Researcher: This site asks a binder to cover a strand surface where small side chains lie among charged ones, while also fitting the polar loops alongside. How do we bury that surface without stranding its charges? The target is acyl-coenzyme A thioesterase 13 from Panpulmonata, possibly one domain of it, and the binder is a nanobody.

The target sequence is: MAARAGGRLTFDALKKFVADRAKSPGYESIFDQLKVVSGGDGNCSCELVVSPKMLNDFGTLHGGVTASLVDAVSTYALTTTGSGRPGSSVDLNISYLRPVKVNEVITISARTLSCGRTIAFSCVDITKTNTGQLVAQGRHSKFVGEPKTSGSSTSS

The starting nanobody is: QVQLVESGGGLVQAGGSLRLSCAASGRTSSIIDYGWFRQAPGKEREFVAAISVEYGFTYYADSVKGRFTISRDNAKNTVYLQMNSLKPEDTAVYYCAADPPPDEDDDDDEYQYWGQGTQVTVSS

A model of the two together, with the target as the first chain:
Amino acid sequence: MAARAGGRLTFDALKKFVADRAKSPGYESIFDQLKVVSGGDGNCSCELVVSPKMLNDFGTLHGGVTASLVDAVSTYALTTTGSGRPGSSVDLNISYLRPVKVNEVITISARTLSCGRTIAFSCVDITKTNTGQLVAQGRHSKFVGEPKTSGSSTSS
Amino acid sequence: QVQLVESGGGLVQAGGSLRLSCAASGRTSSIIDYGWFRQAPGKEREFVAAISVEYGFTYYADSVKGRFTISRDNAKNTVYLQMNSLKPEDTAVYYCAADPPPDEDDDDDEYQYWGQGTQVTVSS
């Protein structure tokens, strides 16, 4: 995967990266139907058809899957800007606004709001693709500085 | 209640532009998204564009991407639809819609509030 421009993933490399992760065993395979629709300049938009394995006991999209989508797609957006480092999560905040049923299509749209040397901040909307109705909103802050050889501190 | 009033429709030649406005009034603080829909004679109402209130993300039907732009002026409580490169196929009544979060027990896939509609006619 050498399709980087200045450390950032290109759109084509991002599409391949996402597709390759969907083939891994375990949890990440839950995103086997996640399709990257657009990406670049700190943005990423994906579509997903909700499948039965993603449902909670009430038959709607599991809140944990929603949170995972906010996490993943905001990280994809971040790889297209700044240093391109995916970083590690500091804080993830989700507001759950509407349920989603099996076989509905959702759009996950992420935007990097700021990408400093050490901290990046993103926002995410998840919507029903056919109506634009808001399903969830997320905020994600990530450490994106260079790792230190030891210790866990970040510059402030 | 929330009331939505569309304006800006009219007759325009193909290739032209129009800007629709949707003025929102009433208890608008609960609204989390706005949408534009359209309905041509004899057809079902279809989604055109939506905008989220908090983050300002925009969403478009494939048929209008690159030609239409939804935007919002928070100070005026107004949502706009800028329509460029209009085609005869864009002829329809255009409706503004707005939605608060539903009750936890509601299974409602429709927007709660709708305007009266404004006619857009694109001549060849």

Modeller: Every structure and binding outcome here is computed, and none is measured. Numbering runs sequentially along each chain, without an antibody scheme. The nanobody's CDR2 lies across the target strands, while CDR1, CDR3 and framework Phe47 meet the loops. Each mutant is compared with the reference, meaning the best design so far.

Researcher: In CDR2, Phe57 rests on target Ser109, Ala110, Arg111, Cys123, Val124 and Asp125. How would you characterise the impact of Phe57→Gly on the bound state?

Modeller: It is predicted to be strongly destabilised, with no reliable binding pose. Glycine has no side chain, so the likely cost is the loss of a broad, flat cover over two strands.

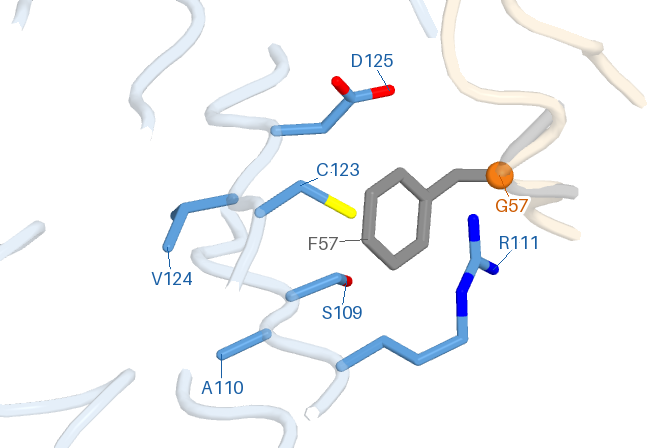
Phe57→Gly beside target Ser109 to Arg111 and Cys123 to Asp125, with the old side chain gray, the new residue orange and the target's residues blue. In every panel, a dashed line is a polar contact in that particular model; the text goes by what most predictions agree on, which may be fewer bonds.

Researcher: Asp109 in CDR3 forms a salt bridge with target Lys128 and a backbone hydrogen bond to Gln133, but sits near the like-charged target Glu104. True or false: with Asp109→Leu, the binder no longer binds as well as the reference.

Modeller: True; it is predicted to bind far less well, and no dependable pose emerges. Leucine removes the repulsion but cannot pair with the lysine, which suggests the salt bridge matters more.

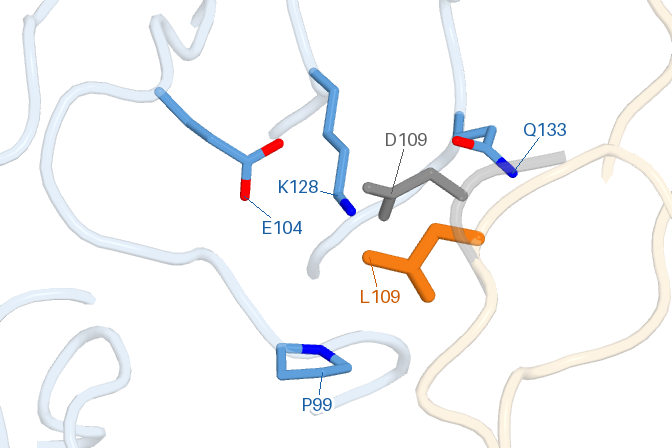
Asp109→Leu with target Glu104, Lys128 and Gln133.

Researcher: Ser52 in CDR2 hydrogen-bonds to target Asp125. Would Ser52→Gln hurt how this binder sticks?

Modeller: Yes, it's predicted to hurt badly, leaving the binder's placement uncertain. Glutamine can also donate hydrogen bonds, but it is probably too long for the space that serine occupies.

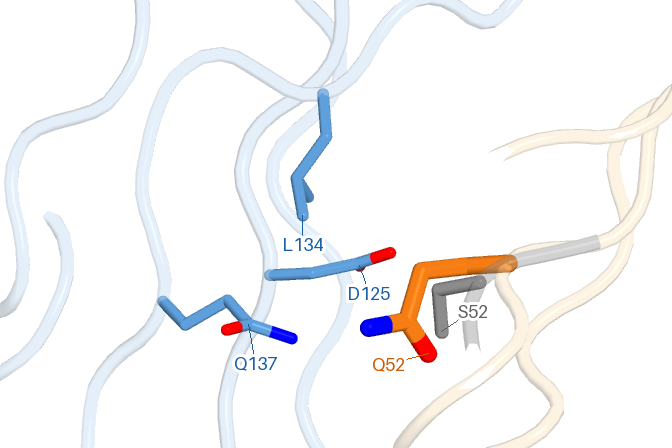
Ser52→Gln with target Asp125, Leu134 and Gln137.

Researcher: Glu110 in CDR3 only grazes target Gln133. After Glu110→Gln, how well does this binder bind?

Modeller: Probably better than before, and this mutant becomes the reference. The glutamine brushes Gln133 just as lightly, so contacts don't explain the gain. Removing a charge from a very acidic CDR3 may ease repulsion within the loop or with the target.

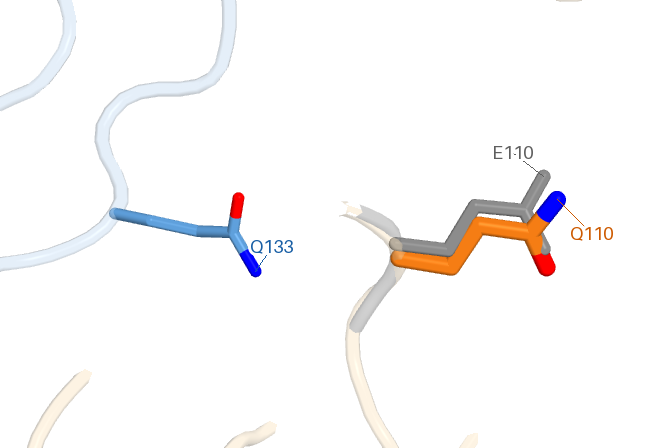
Glu110→Gln with target Gln133.

Researcher: With Gln110 in place, Phe57 still covers the same two target strands. Does Phe57→Ile make a better or a worse binder?

Modeller: A much worse one, by prediction, with no convincing pose. Hydrophobicity alone appears insufficient, since a branched side chain cannot spread over the strands as a flat ring does.

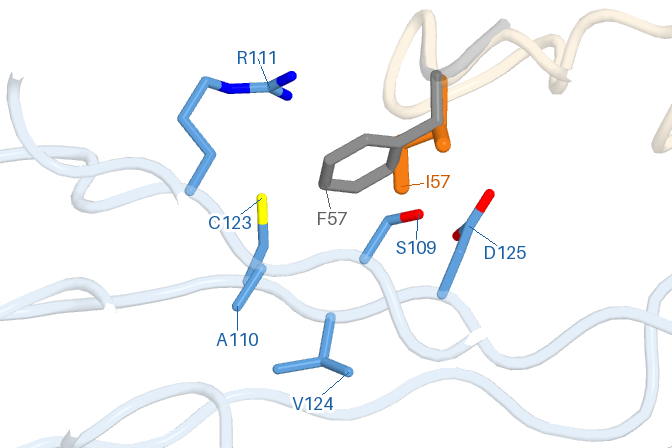
Phe57→Ile with target Ser109 to Arg111 and Cys123 to Asp125.

Researcher: Tyr59 in CDR2 lies against target Thr107, Asp125 and Thr127, and hydrogen-bonds to Asp125. What does Tyr59→Phe do to the bound state?

Modeller: The modelled complex is greatly destabilised and has no trustworthy pose. Without its hydroxyl, the ring may sit poorly beside the aspartate's charge. That is an inference about this ring in this reference, and doesn't establish that the hydrogen bond is always needed.

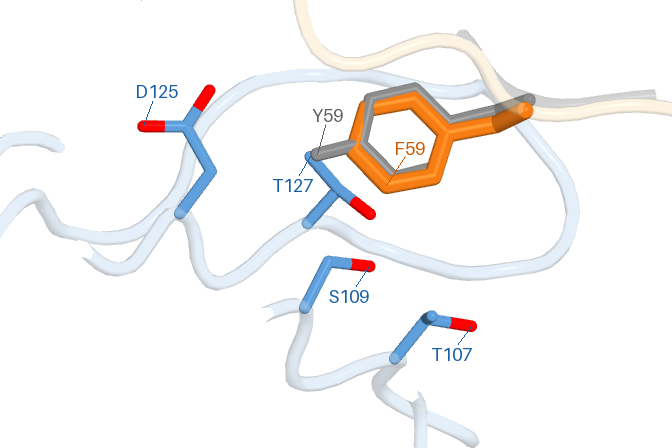
Tyr59→Phe with target Thr107, Ser109, Asp125 and Thr127.

Researcher: Tyr55 in CDR2 contacts target Cys123, Val124 and Gln137. It hydrogen-bonds to the backbone of Gly138, and through its own backbone to Arg111. True or false: Tyr55→His leaves the binder binding less well than the reference.

Modeller: True; predicted binding is far poorer, and the pose is unresolved. Histidine's smaller, more polar ring is probably a poor match for the patch around Cys123 and Val124.

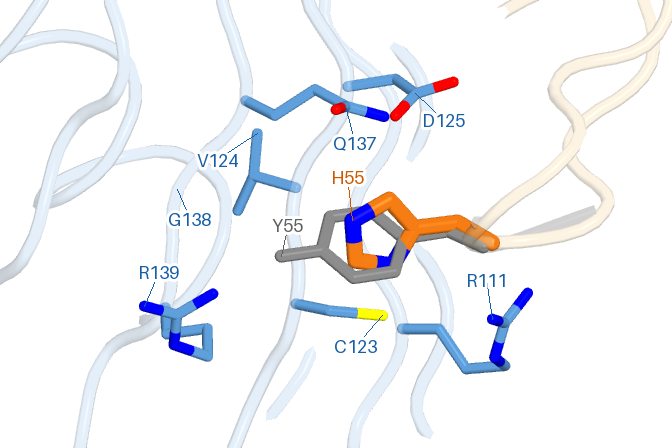
Tyr55→His with target Arg111, Cys123, Val124, Gln137 and Gly138.

Researcher: The binder's Asp109 still pairs with target Lys128, close to Glu104 and Gln133. Would Asp109→Thr hurt binding?

Modeller: Yes, it's expected to hurt severely, and no reliable pose is found. Polar threonine fares like nonpolar leucine, which points to the negative charge as the useful feature.

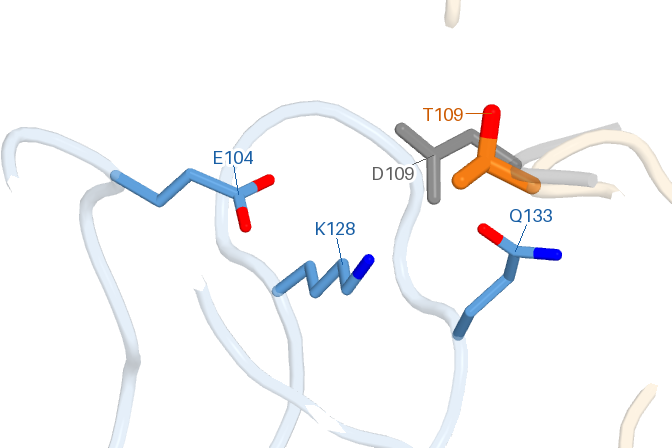
Asp109→Thr with target Glu104, Lys128 and Gln133.

Researcher: Tyr111 in CDR3 leans on target Thr131 and Gln133 and hydrogen-bonds to the Thr131 backbone. How well does the binder bind after Tyr111→Asp?

Modeller: Probably far less well, with no clear placement on the target. Aspartate likely lacks the reach and surface to cover that loop, and it adds another charge to the acidic CDR3.

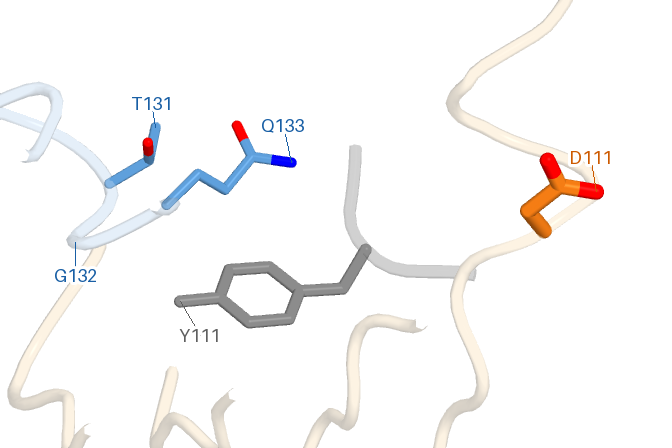
Tyr111→Asp with target Thr131, Gly132 and Gln133.

Researcher: In this reference, Ser52 touches target Leu134 as well as bonding to Asp125. Is the Ser52→Tyr mutant a better or a worse binder?

Modeller: A far worse binder in the prediction, without a credible pose. Tyrosine keeps a hydroxyl but carries it on a bulky ring. Together with the glutamine result, this suggests there is room for only a small side chain.

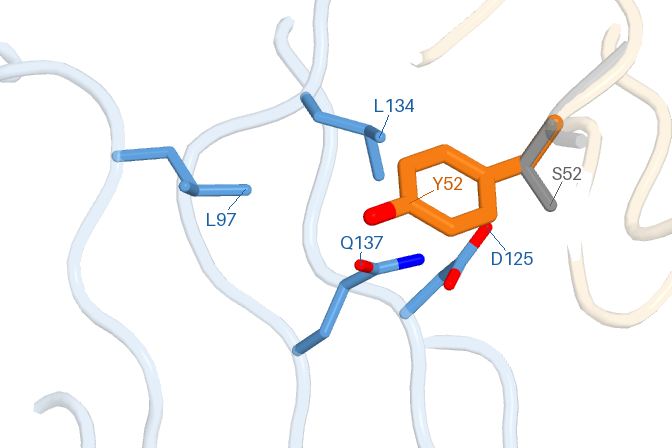
Ser52→Tyr with target Leu97, Asp125, Leu134 and Gln137.

Researcher: Asp33 in CDR1 rests on target Leu134 and hydrogen-bonds to its backbone, while Tyr59 meets Thr107, Asp125 and Thr127. How does Asp33→Glu + Tyr59→Trp affect the bound state?

Modeller: It is predicted to be heavily destabilised, and the pose cannot be trusted. Both side chains grow, so crowding is plausible, but neither mutation can be singled out.

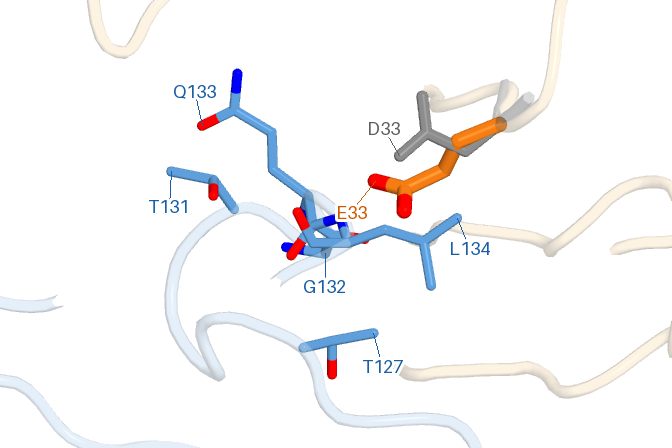
Asp33→Glu with target Thr127 and Thr131 to Leu134.

Researcher: Tyr55 still lies on target Cys123, Val124 and Gln137, with hydrogen bonds to Arg111 and Gly138. The binder's own Glu104, in CDR3, has no lasting target contact. True or false: with Tyr55→Phe + Glu104→Asp, the binder no longer binds as well as the reference.

Modeller: False; it is predicted to bind better, and both mutations are carried forward. Phe55 keeps the backbone bond to Arg111 and the earlier packing. It gives up the hydrogen bond to Gly138 but now lies against Gly138 and Arg139. The binder's Glu54 also regains a salt bridge with target Arg139 that the starting design has, while Asp104 remains free of steady contact.

Considering histidine too, position 55 seems to need a six-membered aromatic ring more than a hydroxyl. Still, the gain belongs to the pair, since neither mutation appears alone.

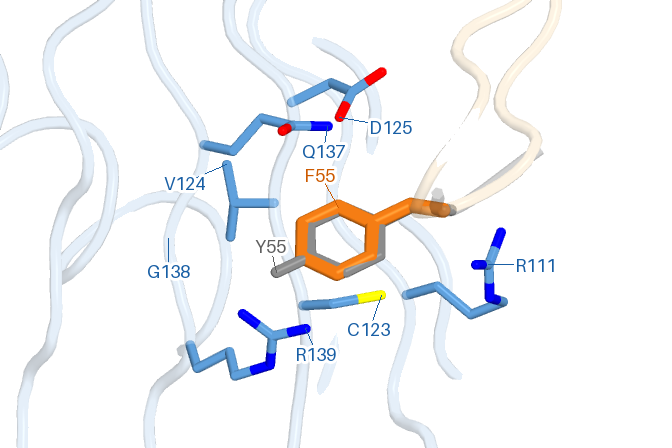
Tyr55→Phe with target Arg111, Cys123, Val124 and Gln137 to Arg139.

Researcher: Phe57 continues to span target Ser109 to Arg111 and Cys123 to Asp125. Would Phe57→His hurt?

Modeller: Yes, the predicted loss is large, with no settled pose. Histidine is flat but smaller and more polar. Taken with glycine and isoleucine, it suggests this patch needs size, flatness and a nonpolar face together.

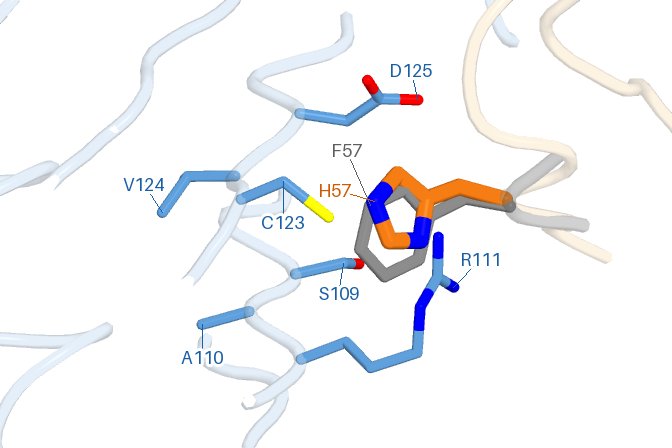
Phe57→His with target Ser109 to Arg111 and Cys123 to Asp125.

Researcher: Asp33 still touches target Leu134 and bonds to its backbone. After Asp33→Asn, how well does this binder bind?

Modeller: Probably far better than before, making this the new reference. Asn33 stays against Leu134 but hydrogen-bonds to the backbone of Gly132 instead. Elsewhere, the binder's Tyr59 stops packing against target Asp125, though their hydrogen bond remains.

Asparagine is about the same size as aspartate, but it can donate to a backbone carbonyl and is likely easier to bury beside a leucine. The starting design's salt bridge from Asp33 to target Arg98 is already absent before this mutation, so the charge may have little left to offer.

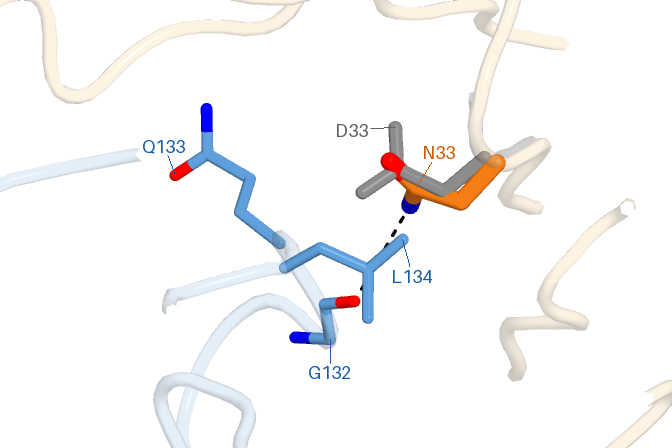
Asp33→Asn with target Gly132, Gln133 and Leu134.

Researcher: Tyr59 now rests on target Thr107 and Thr127 and bonds to Asp125, while Gln110 skims Gln133. Does Tyr59→His + Gln110→Asn give a better or a worse binder?

Modeller: Neither; predicted binding stays comparable, and the reference is kept. His59 touches only Thr127, and Asn110 still skims Gln133. The binder's Phe55 gains contact with target Asp125 and its Asp109 with Thr131, while its Asp107 approaches the like-charged target Glu104. These shifts may offset one another, but the two mutations' effects cannot be separated.

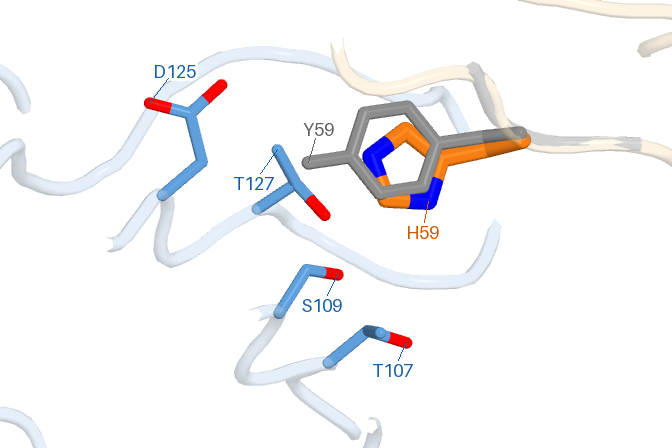
Tyr59→His with target Thr107, Ser109, Asp125 and Thr127.

Researcher: Starting from the same Tyr59 contacts with target Thr107, Thr127 and Asp125, how would you characterise the impact of Tyr59→Gly on the bound state?

Modeller: Its predicted stability is about unaltered, so the reference stands. Gly59 makes no persistent contact, and Phe55 again picks up target Asp125. The tyrosine thus appears dispensable here, although phenylalanine does badly in an earlier reference. Perhaps the intervening mutations make the interface more tolerant, or a nonpolar ring beside Asp125 costs more than an empty space. The contacts don't settle it.

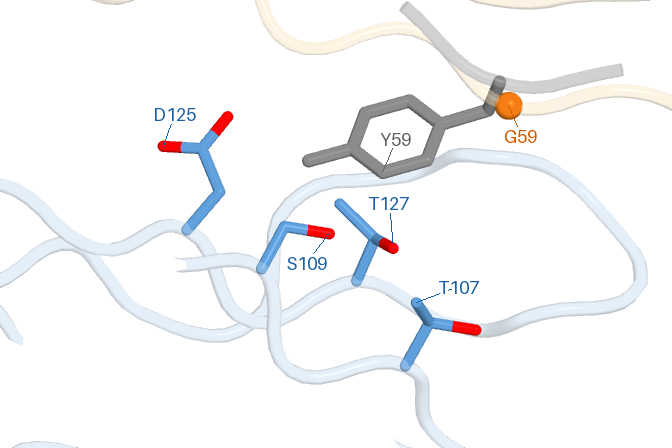
Tyr59→Gly with target Thr107, Ser109, Asp125 and Thr127.

Researcher: Which design comes out best overall?

Modeller: The one carrying Asp33→Asn + Tyr55→Phe + Glu104→Asp + Glu110→Gln. It is predicted to bind far better than the start, with a confidently modelled interface.

Its sequence is: QVQLVESGGGLVQAGGSLRLSCAASGRTSSIINYGWFRQAPGKEREFVAAISVEFGFTYYADSVKGRFTISRDNAKNTVYLQMNSLKPEDTAVYYCAADPPPDDDDDDDQYQYWGQGTQVTVSS

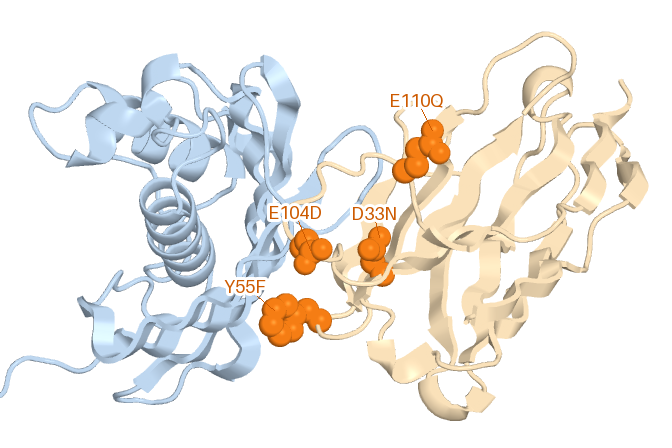
The whole final complex, with the target pale blue, the binder pale orange and the side chains that differ from the start shown as orange spheres.

Researcher: What does this target want from a binder?

Modeller: On the strands, the predictions favor broad aromatic rings: Phe57 across target Ser109 to Arg111 and Cys123 to Asp125, and phenylalanine or tyrosine at 55 against Cys123, Val124 and Gln137. Position 52 suits a small hydrogen-bond donor such as serine, facing target Asp125.

At the loops, they favor neutral Asn33 beside target Gly132 and Leu134, Tyr111 over Thr131 and Gln133, and a negative charge at binder position 109 for Lys128. Binder Glu54 and Asp99 pair with target Arg139 and Arg98, and Phe47 covers Asn130 to Gly132, though no mutant tests these three. Position 110 does better with a neutral amide than with glutamate, and position 59 can lose its side chain in the best design.

The predictions argue against bulk at 52, smaller or more polar replacements for the rings at 55, 57 and 111, and removing the charge at 109. They also call for caution with phenylalanine at 59.